# Reshaping a nanobody against an abasic site processing protein

The target, an abasic site processing protein from Comamonadaceae (possibly one domain of it): MNIQYLTSYDAPVCSNYVPVTDGDTLLAFFGVQRDFSGEAPPEAYPTDLAPFIRLVNGQRTADAGRFGLLPPWRREVRYGTHTYNARSETVHSLPSYKESWRYGLRCVIPAKAVYEPRYNDDGSNERWRIEKEDGTPFGVAGVYTEWVENGEEKFSFSMLTVNCDEHAFYSQFHAPGKEKRMPVFLDPEDYDTWMSCPVREAAGFFQQWPGPFNAFAEPRTPRVPKVPKAPQAPKADAVTKPPKPTPAPKPPPPPPAQGDLF

The starting binder, a nanobody of 118 residues: QVQLQESGGGLVQAGGSLRLSCAASAAFFSKAYMGWYRQAPGKERAAAAAAGPDGDTIAADSVKGRFTISRDNAKNTVYLQMNSLKPEDTAVYYCAAFDFTSPRGMYWGQGTQVTVSS

Backbone model:
């Protein structure tokens, strides 16, 4: 079975975004008291840590999770390069997502902006920044995983997407001749219901947000190859990082910090 | 308390077969993902195969068609049948379980060595 069957991965769309990392914005628009400025990059790519919000005992709780869902049978961070988006049409049935969906592991992903390619007639593309017109942040519907490893909670998440071929604004992005996809943007009054409603009702949130949007071309800052120092976001967990030359004491059963495993 | 006990590892010639077993003590076995990870020398631990609580099985592309995972819920045991073994399959194989109940624990066995000689 190939990655397409496990994920329905086509080509990267909605592959990077500007997370909400500052505590004041998270409090004002999401009702959570947490600051991620030292934990998440100013721009998140697949496999990066970024804020996501779930309900814990009915309370909104923000944590840093991997952008790219890691199911229990594929905990390798690199797997997340295929799972940062989940198609709403198949989230309930695809092996990467079906348990997160079945167990109601729904989240809200706070984003100041998302990036999409807009293609020119010659096949080249420009990066476009997409925001809400009123300047407030998006809440993107997602699914997540959580687990405990070495006494630490670990999280990963995927943004849910819907078809937007007929969307008056969003259909202008992505390669010509390809299906158009957009994130499931939620209205703020729906955040708690999205995260808490019965699973059979959750599909009712799979809608095209109508806008209004603000968008403009915003080229990437060119990546000059530098000696790897992390003056930027913590990309140290990128799958391209070689395995730490850890002395290979036998990988133990998780050590005693696993009180939260049992 | 969850404990995972692997058995069945060893030395085998290329083209040969081995069957790994993992006995679990967990009361929640029927609700857990059970699987096998492997770690080859100098490499990160990687998923090899998994069996979900609903009976779905998943195998990594590198072992598809050669490895078959199965589970016996009455014995709280998962098996990995490894056929057509290659030297690249040499690794420590870890049984793993993911309990979907709170706190969604990930549990690991001690590992069993599989060595495939050419």
């Amino acid at each position: 079975m190939n990655i397409q069957y496990l994920t329905s991965y086509d080509a990267p769309v909605c592959s990077n975004y500007v997370p909400v990392t500052d505590g004041d914005t998270l409090l004002a628009f999401f009702g959570v008291q947490r600051d991620f400025s030292g934990e998440a990059p100013p721009e998140a790519y697949p496999t990066d840590l970024a804020p996501f919000i779930r309900l814990v005992n009915g309370q909104r709780t923000a944590d840093a999770g991997r952008f790219g869902l890691l199911p229990p049978w594929r905990r390798e961070v690199r797997y997340g390069t295929h799972t940062y988006n989940a198609r709403s049409e198949t989230v309930h049935s695809l092996p990467s997502y079906k348990e997160s969906w079945r167990y109601g592991l729904r989240c809200v992903i706070p984003a100041k902006a998302v990036y999409e390619p807009r293609y020119n007639d010659d096949g080249s593309n420009e990066r476009w920044r997409i925001e809400k017109e009123d300047g407030t942040p998006f809440g993107v519907a997602g699914v997540y995983t959580e687990w405990v490893e070495n006494g630490e909670e670990k999280f990963s998440f995927s943004m849910l997407t819907v078809n937007c071929d007929e969307h008056a604004f969003y259909s202008q992005f992505h390669a010509p001749g390809k299906e158009k996809r957009m994130p499931v943007f939620l209205d703020p009054e729906d955040y708690d219901t999205w995260m808490s409603c019965p699973v059979r009702e959750a599909a009712g949130f799979f809608q095209q947000w109508p806008g209004p949007f603000n968008a403009f071309a915003e080229p990437r800052t060119p990546r000059v190859p530098k000696v790897p120092k992390a003056p930027q976001a913590p990309k140290a967990d990128a799958v391209t990082k070689p395995p730490k030359p850890t002395p290979a004491p036998k990988p133990p059963p998780p050590p005693p910090a696993q009180g939260d495993l049992f | 308390q969850v404990q995972l006990q692997e058995s069945g590892g060893g030395l085998v010639q290329a083209g040969g077969s081995l069957r790994l077993s993992c006995a679990a003590s967990a009361a929640f076995f029927s609700k857990a993902y059970m699987g096998w990870y492997r770690q080859a020398p100098g490499k990160e631990r990687a998923a090899a195969a998994a069996a979900g609580p609903d009976g779905d099985t998943i195998a990594a592309d590198s072992v598809k068609g050669r490895f078959t995972i199965s589970r016996d819920n009455a014995k709280n045991t998962v098996y990995l049948q490894m056929n057509s073994l290659k030297p690249e399959d040499t690794a420590v194989y870890y049984c793993a379980a993911f309990d979907f109940t709170s706190p969604r624990g990930m549990y690991w066995g001690q590992g069993t060595q599989v060595t495939v000689s050419s």

The site on the target comprised a loop from Pro71 to Glu76, a helical patch including Lys98, Glu99 and Tyr103 with Pro95 and Leu105 nearby, and a strand from Thr145 to Glu149. The nanobody met it with all three CDR loops and part of its framework. Numbering runs sequentially along each chain and follows no antibody scheme.

All structures and binding effects here were model predictions, and experiments might show something different. Each trial was compared with the parent sequence, the best design up to that point.

## The aromatic face of CDR2 and CDR3

The first trial put tyrosine in place of Ile58, tyrosine in place of Phe98 and arginine in place of Gly105. In CDR2, Ile58 had rested on target Trp73. In CDR3, Phe98 had lain against target Pro72, Arg75 and Trp147, while Gly105 had made no lasting contact.

The result was a predicted gain, and this variant became the parent sequence. In a shifted pose, Tyr58 reached target Pro95 as well as Trp73. Tyr98 gave up target Arg75 but hydrogen-bonded to the backbone of target Glu146, and Arg105 met target Val148. Each mutation added something plausible, so none could be credited alone.

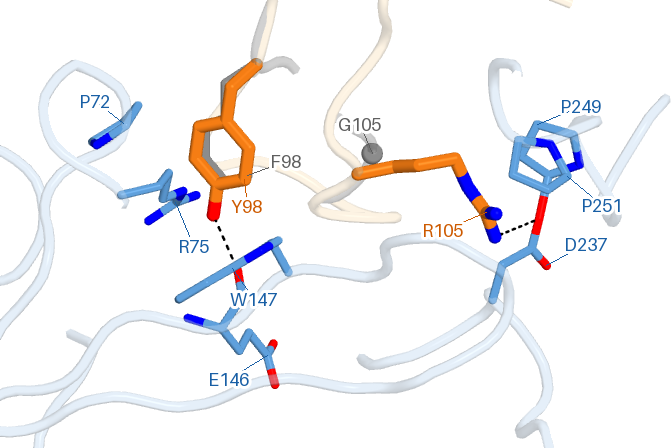
Tyrosine in place of Phe98 and arginine in place of Gly105 near target Pro72, Arg75, Glu146 and Trp147, with the old binder laid onto the new pose, old side chains gray, new ones orange and target residues blue. The close-ups each come from a single predicted structure, whose polar contacts are dashed; some don't hold up in repeat predictions, and the text doesn't count them.

Next came tyrosine in place of Phe100, a CDR3 residue nestled among target Pro72, Glu99, Tyr103 and Leu105. The predicted effect was positive, and the mutation was carried forward. The pose moved, but the ring kept the same neighbors. A hydroxyl may suit this partly polar patch, although no new hydrogen bond appeared to explain the gain.

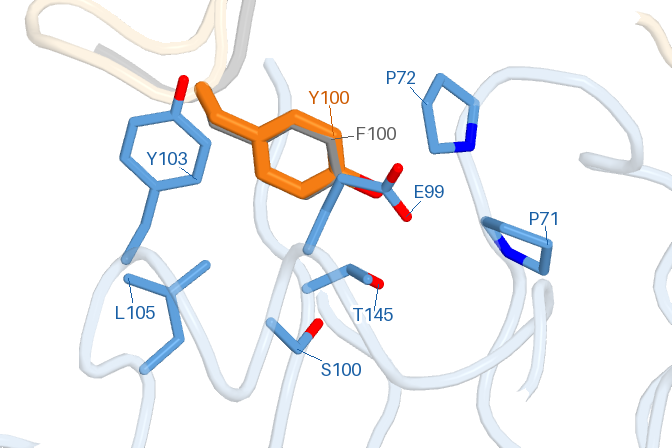
Tyrosine in place of Phe100, among target Pro72, Glu99, Tyr103 and Leu105.

The third trial combined histidine in place of Tyr33, proline in place of Thr57 and histidine in place of Tyr58. Tyr33, in CDR1, had touched target Pro72 and Trp73 and hydrogen-bonded to target Glu99. Thr57 had only grazed target Met1, and Tyr58 had covered target Trp73 and Pro95.

A large predicted loss followed. The binder shifted, and His33 kept the hydrogen bond but lost target Trp73. His58 held its partners and added target Phe262, while Pro57 had no stable contact. The smaller, more polar rings may have covered the tryptophan less well, or proline may have strained CDR2.

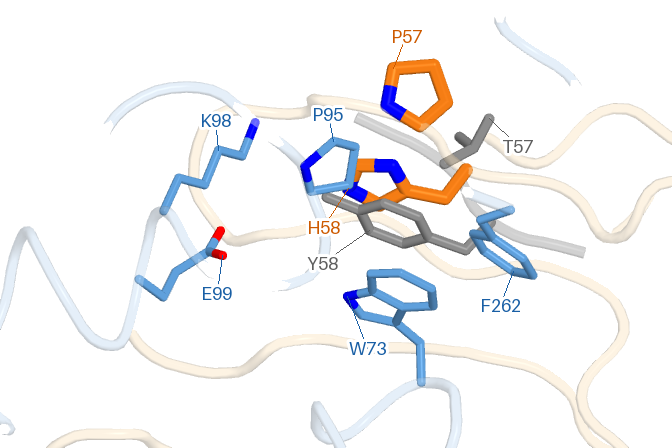
Histidine in place of Tyr58 and proline in place of Thr57, with target Trp73, Pro95 and Phe262.

## CDR3 between the helix and the strand

Leucine was then tried in place of Thr101, which leaned on target Tyr103. The predicted effect was neutral, so the parent sequence stayed. Leu101 leaned on the same ring, and a change of pose brought binder Arg104 against target Leu105. Extra hydrophobic bulk apparently offered little here.

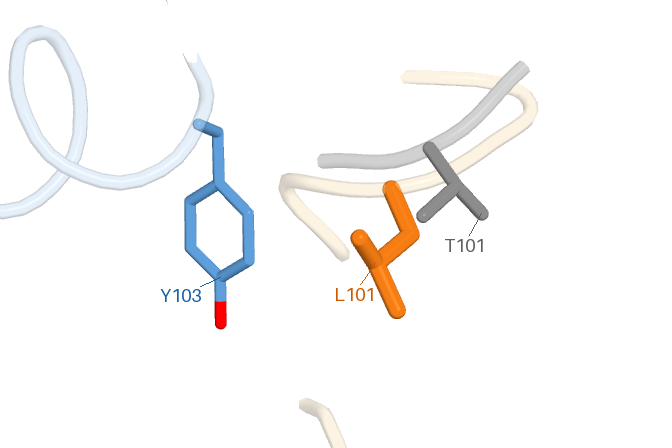
Leucine in place of Thr101, beside target Tyr103.

The fifth trial placed phenylalanine in place of Tyr98, threonine in place of Tyr100 and phenylalanine in place of Arg105. Tyr98 had bonded to the target's strand, Tyr100 had spanned target Pro72, Glu99, Tyr103 and Leu105, and Arg105 had touched target Val148.

Together they gave a predicted loss. Phe98 regained target Arg75 but lacked the hydrogen bond, Thr100 reached only target Tyr103, and Phe105 stayed on target Val148. As the pose changed, binder Tyr37 also lost its hydrogen bond to the backbone of target Pro72. Threonine was probably too short to replace a ring, though its share of the loss was not isolated.

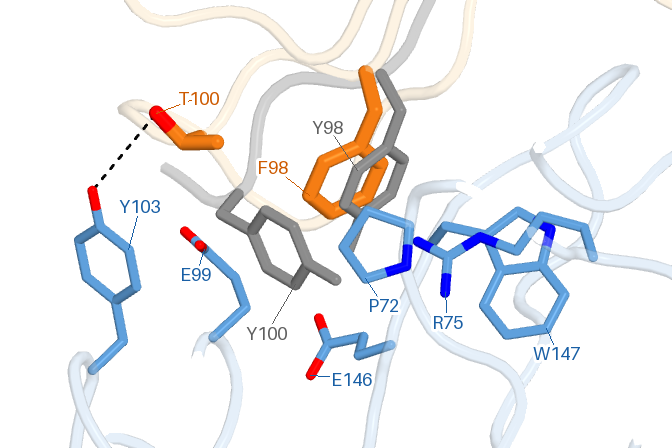
Threonine in place of Tyr100 and phenylalanine in place of Tyr98 near target Pro72, Tyr103 and Trp147, with the old binder laid onto the new pose.

Another trial brought glutamine in place of Asp56, histidine in place of Tyr98 and tryptophan in place of Met106. Asp56, in CDR2, had formed a salt bridge with target Lys98. Tyr98 and Met106 had both rested on target Trp147, with Met106 also touching target Arg75.

The predicted effect was strongly negative, and the binder could not be placed with confidence. Changing both partners of target Trp147 may have spoiled the fit, but there were no reliable contacts to test that idea.

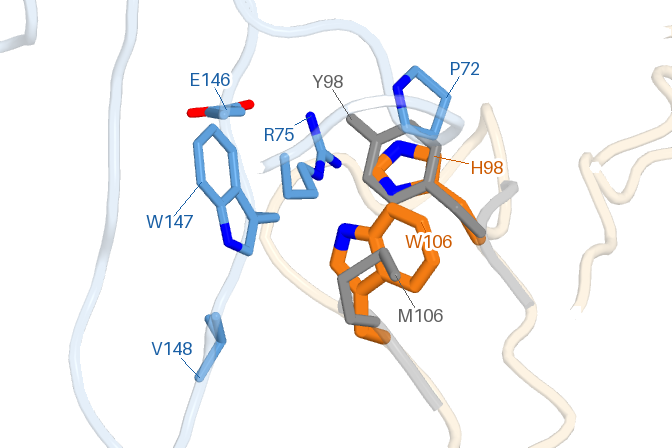
Tryptophan in place of Met106 and histidine in place of Tyr98 near target Arg75 and Trp147, with the variant laid onto the earlier design's pose.

## Around target Pro72 and Trp73

The seventh trial paired isoleucine in place of Ala50 with tyrosine in place of Asp56. Ala50 had sat against target Trp73, and Asp56 had paired with target Lys98.

This produced a large predicted loss. Ile50 still touched target Trp73, and Tyr56 traded the salt bridge for target Trp73 and Pro95. In the altered pose, binder Tyr58 lost target Pro95 and binder Ala47 lost target Arg74. Two larger side chains probably crowded the tryptophan, and new contacts elsewhere did not compensate.

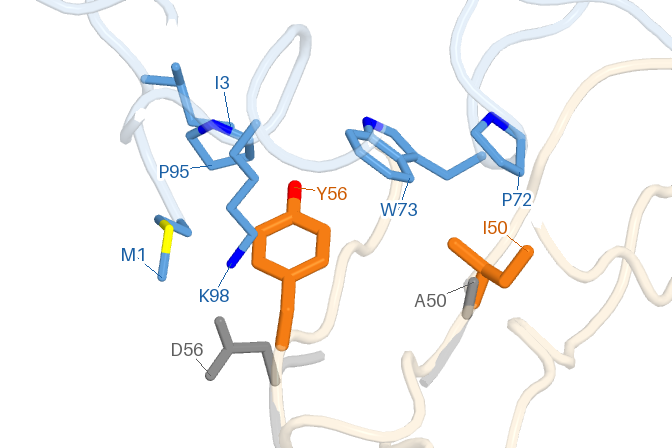
Tyrosine in place of Asp56 and isoleucine in place of Ala50 near target Trp73, Pro95 and Lys98, with the old binder laid onto the new pose.

Lysine was tested alone in place of Tyr98, whose ring lay on target Pro72 and Trp147 while the residue bonded to the backbone of target Glu146. The predicted loss was large, and no dependable pose emerged. A flexible, charged chain was presumably a poor substitute for a flat ring, particularly near the positive charge of target Arg75.

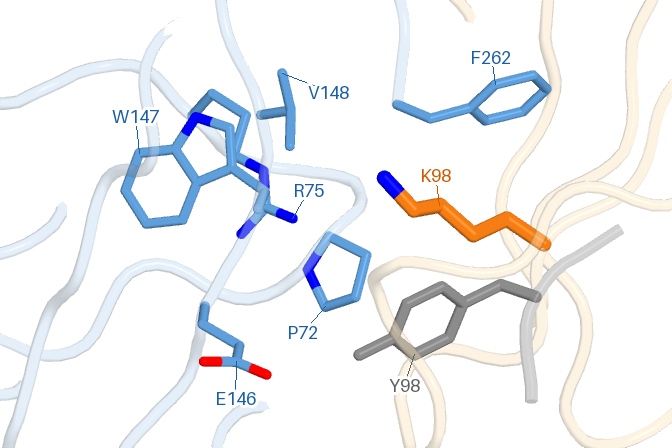
Lysine in place of Tyr98, with target Pro72, Arg75, Glu146 and Trp147.

Threonine in place of Ala50 was next combined with valine in place of Tyr58. Both old residues had touched target Trp73, and Tyr58 had also reached target Pro95. The predicted effect was sharply negative, with the binder's position left uncertain. As with isoleucine, a branched side chain at position 50 may have been too bulky, while valine offered less surface than tyrosine.

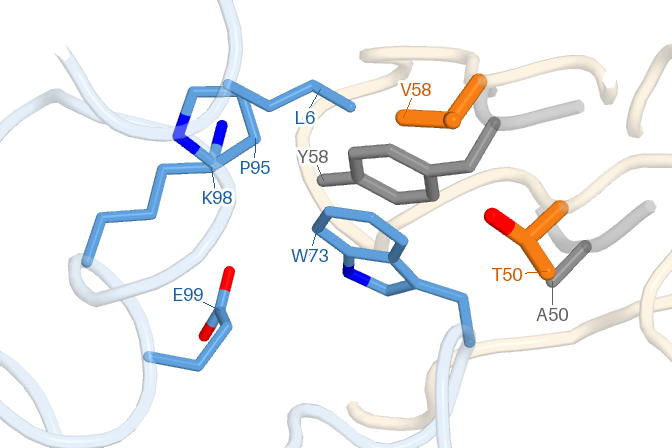
Valine in place of Tyr58 and threonine in place of Ala50, near target Trp73 and Pro95.

The tenth trial introduced arginine in place of Tyr33, aspartate in place of Tyr98 and lysine in place of Arg104. The tyrosines had flanked target Pro72, contacting target Trp73 and Trp147 respectively, and Arg104 had formed a salt bridge with target Glu146.

The outcome was a large predicted loss, without a trustworthy pose. Replacing two rings with charged groups probably removed important packing, though the lysine could also have contributed.

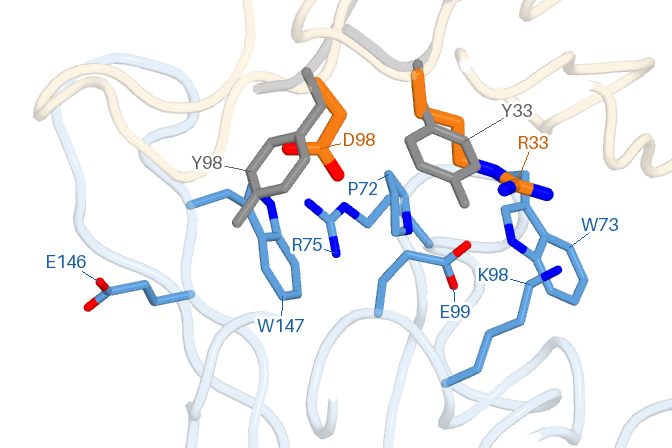
Arginine in place of Tyr33 and aspartate in place of Tyr98 near target Pro72, Trp73, Glu99 and Trp147, with the variant laid onto the earlier design's pose.

Tryptophan in place of Tyr33 followed as a single mutation. The tyrosine had touched target Pro72, Trp73 and Glu99, hydrogen-bonding to the last. There was essentially no predicted change, and the parent sequence was retained.

Trp33 lost target Pro72 but kept target Trp73 and the hydrogen bond, while binder Tyr58 swapped target Pro95 for Arg74. A large ring with a hydrogen-bond donor seemed sufficient at position 33.

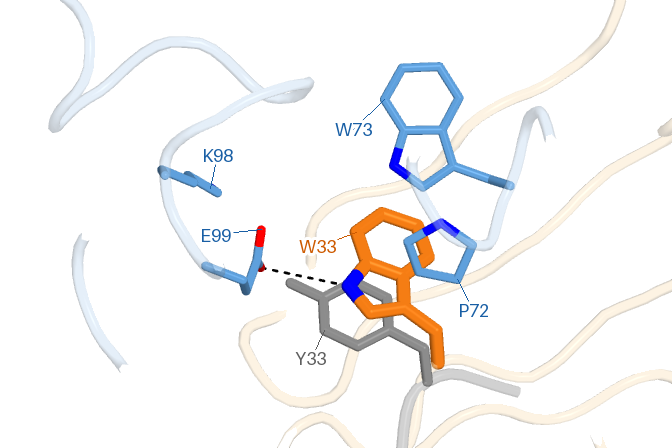
Tryptophan in place of Tyr33, with target Pro72, Trp73 and Glu99.

## Along the target's strand

The twelfth trial put glutamine in place of Tyr98, the residue linking target Pro72 to Glu146 and Trp147. A large predicted loss resulted. Gln98 kept target Pro72 and hydrogen-bonded to target Arg75, but lost both strand contacts. Taken with the lysine result, this suggested that polar character could not stand in for an aromatic ring against target Trp147.

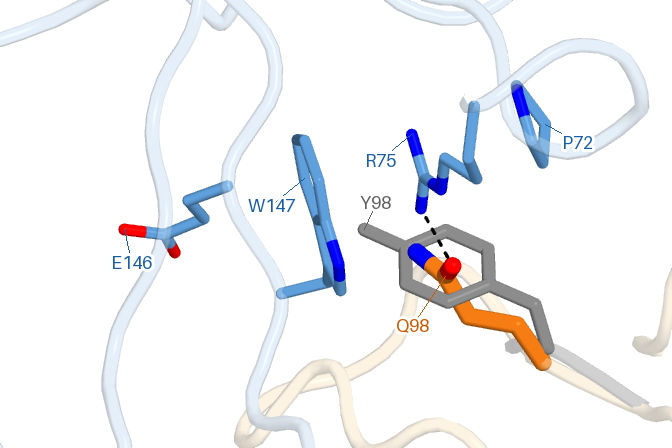
Glutamine in place of Tyr98 near target Pro72, Arg75, Glu146 and Trp147, with the old binder laid onto the new pose.

Then came phenylalanine in place of Tyr100 and methionine in place of Arg105. Tyr100 had touched target Pro72, Glu99, Tyr103 and Leu105, and Arg105 had lain on target Val148.

The predicted effect was negative. The pose shifted and Phe100 lost target Leu105, while Met105 kept target Val148. This agreed with the earlier preference for tyrosine at position 100, although removing the arginine may also have mattered.

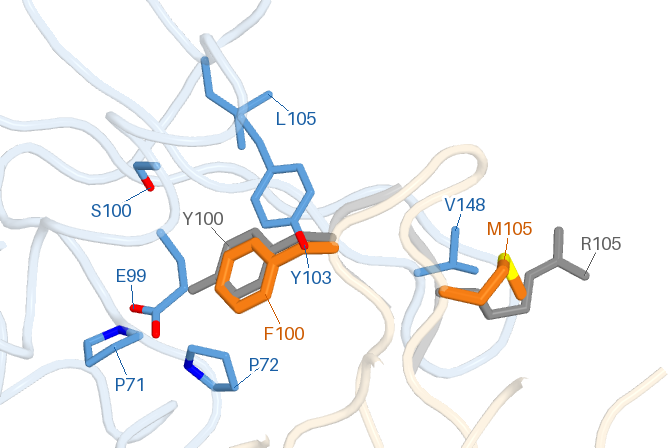
Phenylalanine in place of Tyr100 and methionine in place of Arg105, with target Pro72, Tyr103, Leu105 and Val148.

Arginine in place of Tyr33 was then paired with alanine in place of Arg104. The old residues had held target Glu99 by a hydrogen bond and target Glu146 by a salt bridge, respectively. The predicted loss was severe, and no convincing pose was found. Arginine might have paired with target Glu99, but losing both a ring beside target Trp73 and the salt bridge probably outweighed any benefit.

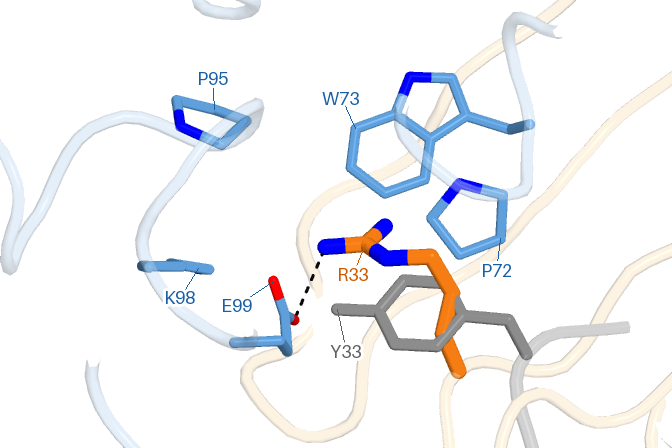
Arginine in place of Tyr33, near target Pro72, Trp73, Lys98 and Glu99.

The fifteenth trial changed only the partner of target Glu146, with serine in place of Arg104. The predicted effect was strongly negative. Ser104 scarcely reached the glutamate, and the binder moved. Framework residues Tyr37 and Ala47 lost hydrogen bonds to target Arg75 and Glu76, respectively. The long, charged arginine therefore seemed to steady the whole pose.

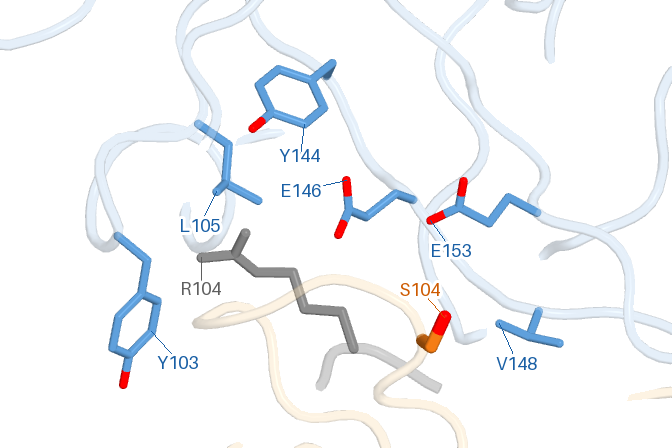
Serine in place of Arg104, near target Leu105, Glu146 and Val148.

## The CDR2 and CDR3 loops together

Glycine was put in place of both Asp56 and Ser102. Asp56 had made its salt bridge with target Lys98, whereas Ser102, in CDR3, had no persistent contact.

This brought a predicted gain, and the variant became the parent sequence. Neither glycine held on to the target, but the pose adjusted and binder Arg104 settled against target Leu105. That contact had also appeared in variants with no gain, so the contacts did not explain the result. Glycine may have eased the shape of either loop.

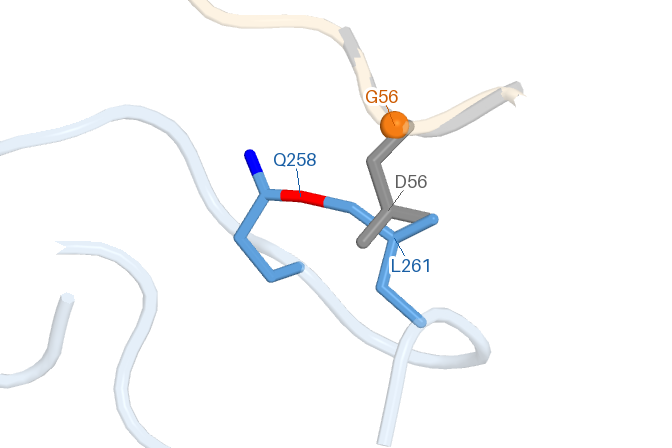
Glycine in place of Asp56, with target Gln258 and Leu261 and the old binder laid onto the new pose.

The seventeenth trial used valine in place of Tyr58 and phenylalanine in place of Tyr98. Tyr58 had covered target Trp73 and Pro95, and Tyr98 had lain on target Pro72 and Trp147 while bonding to the Glu146 backbone.

The pair gave a predicted loss and was not kept. In a shifted pose, Val58 no longer reached target Pro95, and Phe98 kept its packing without the hydrogen bond. Either could have been responsible, since each undid a contact gained in the first trial.

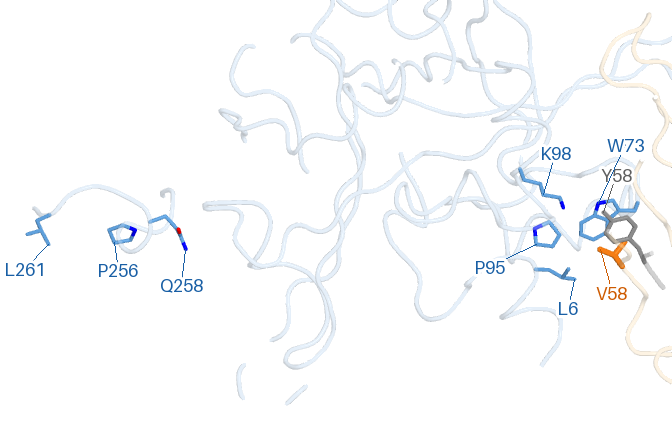
Valine in place of Tyr58, near target Trp73 and Pro95.

## The complete interface

The best design overall came from the sixteenth trial: QVQLQESGGGLVQAGGSLRLSCAASAAFFSKAYMGWYRQAPGKERAAAAAAGPDGGTYAADSVKGRFTISRDNAKNTVYLQMNSLKPEDTAVYYCAAYDYTGPRRMYWGQGTQVTVSS

It carried Gly56, Tyr58, Tyr98, Tyr100, Gly102 and Arg105. It showed a large predicted gain over the starting nanobody, and its interface was modelled with confidence.

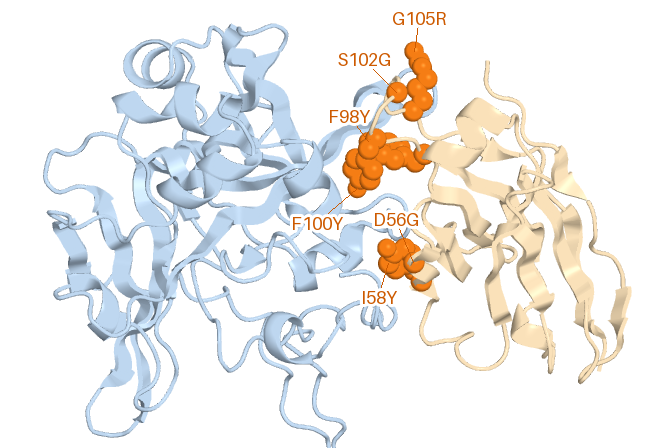
The whole final complex, with the target pale blue, the binder pale orange and the side chains that differ from the start as orange spheres.

## What this target wants from a binder

The predictions favored aromatic side chains around target Pro72 and Trp73. Binder position 98 did best with tyrosine, which lay on target Trp147 and bonded to the strand's backbone. Tyrosine was also preferred at 100, against the helical patch, and featured at 58, where it spanned target Trp73 and Pro95. Position 33 accepted tyrosine or tryptophan, each covering target Trp73 and bonding to target Glu99.

Along the strand, the predictions favored arginine at binder position 104, paired with target Glu146. In the best design, the backbones of binder Arg104 and Met106 also bonded to target Val148, while framework Tyr37 and Ala47 held the target's loop and Trp108 met target Glu149. Glycines at binder positions 56 and 102 were favored as a pair, even at the cost of a salt bridge.

The clearest mutations to avoid were lysine or glutamine at binder position 98 and serine at 104, each a large predicted loss on its own. Branched residues at 50, arginine or histidine at 33 and smaller side chains at 58 or 100 also fared poorly, but were tested only alongside other mutations.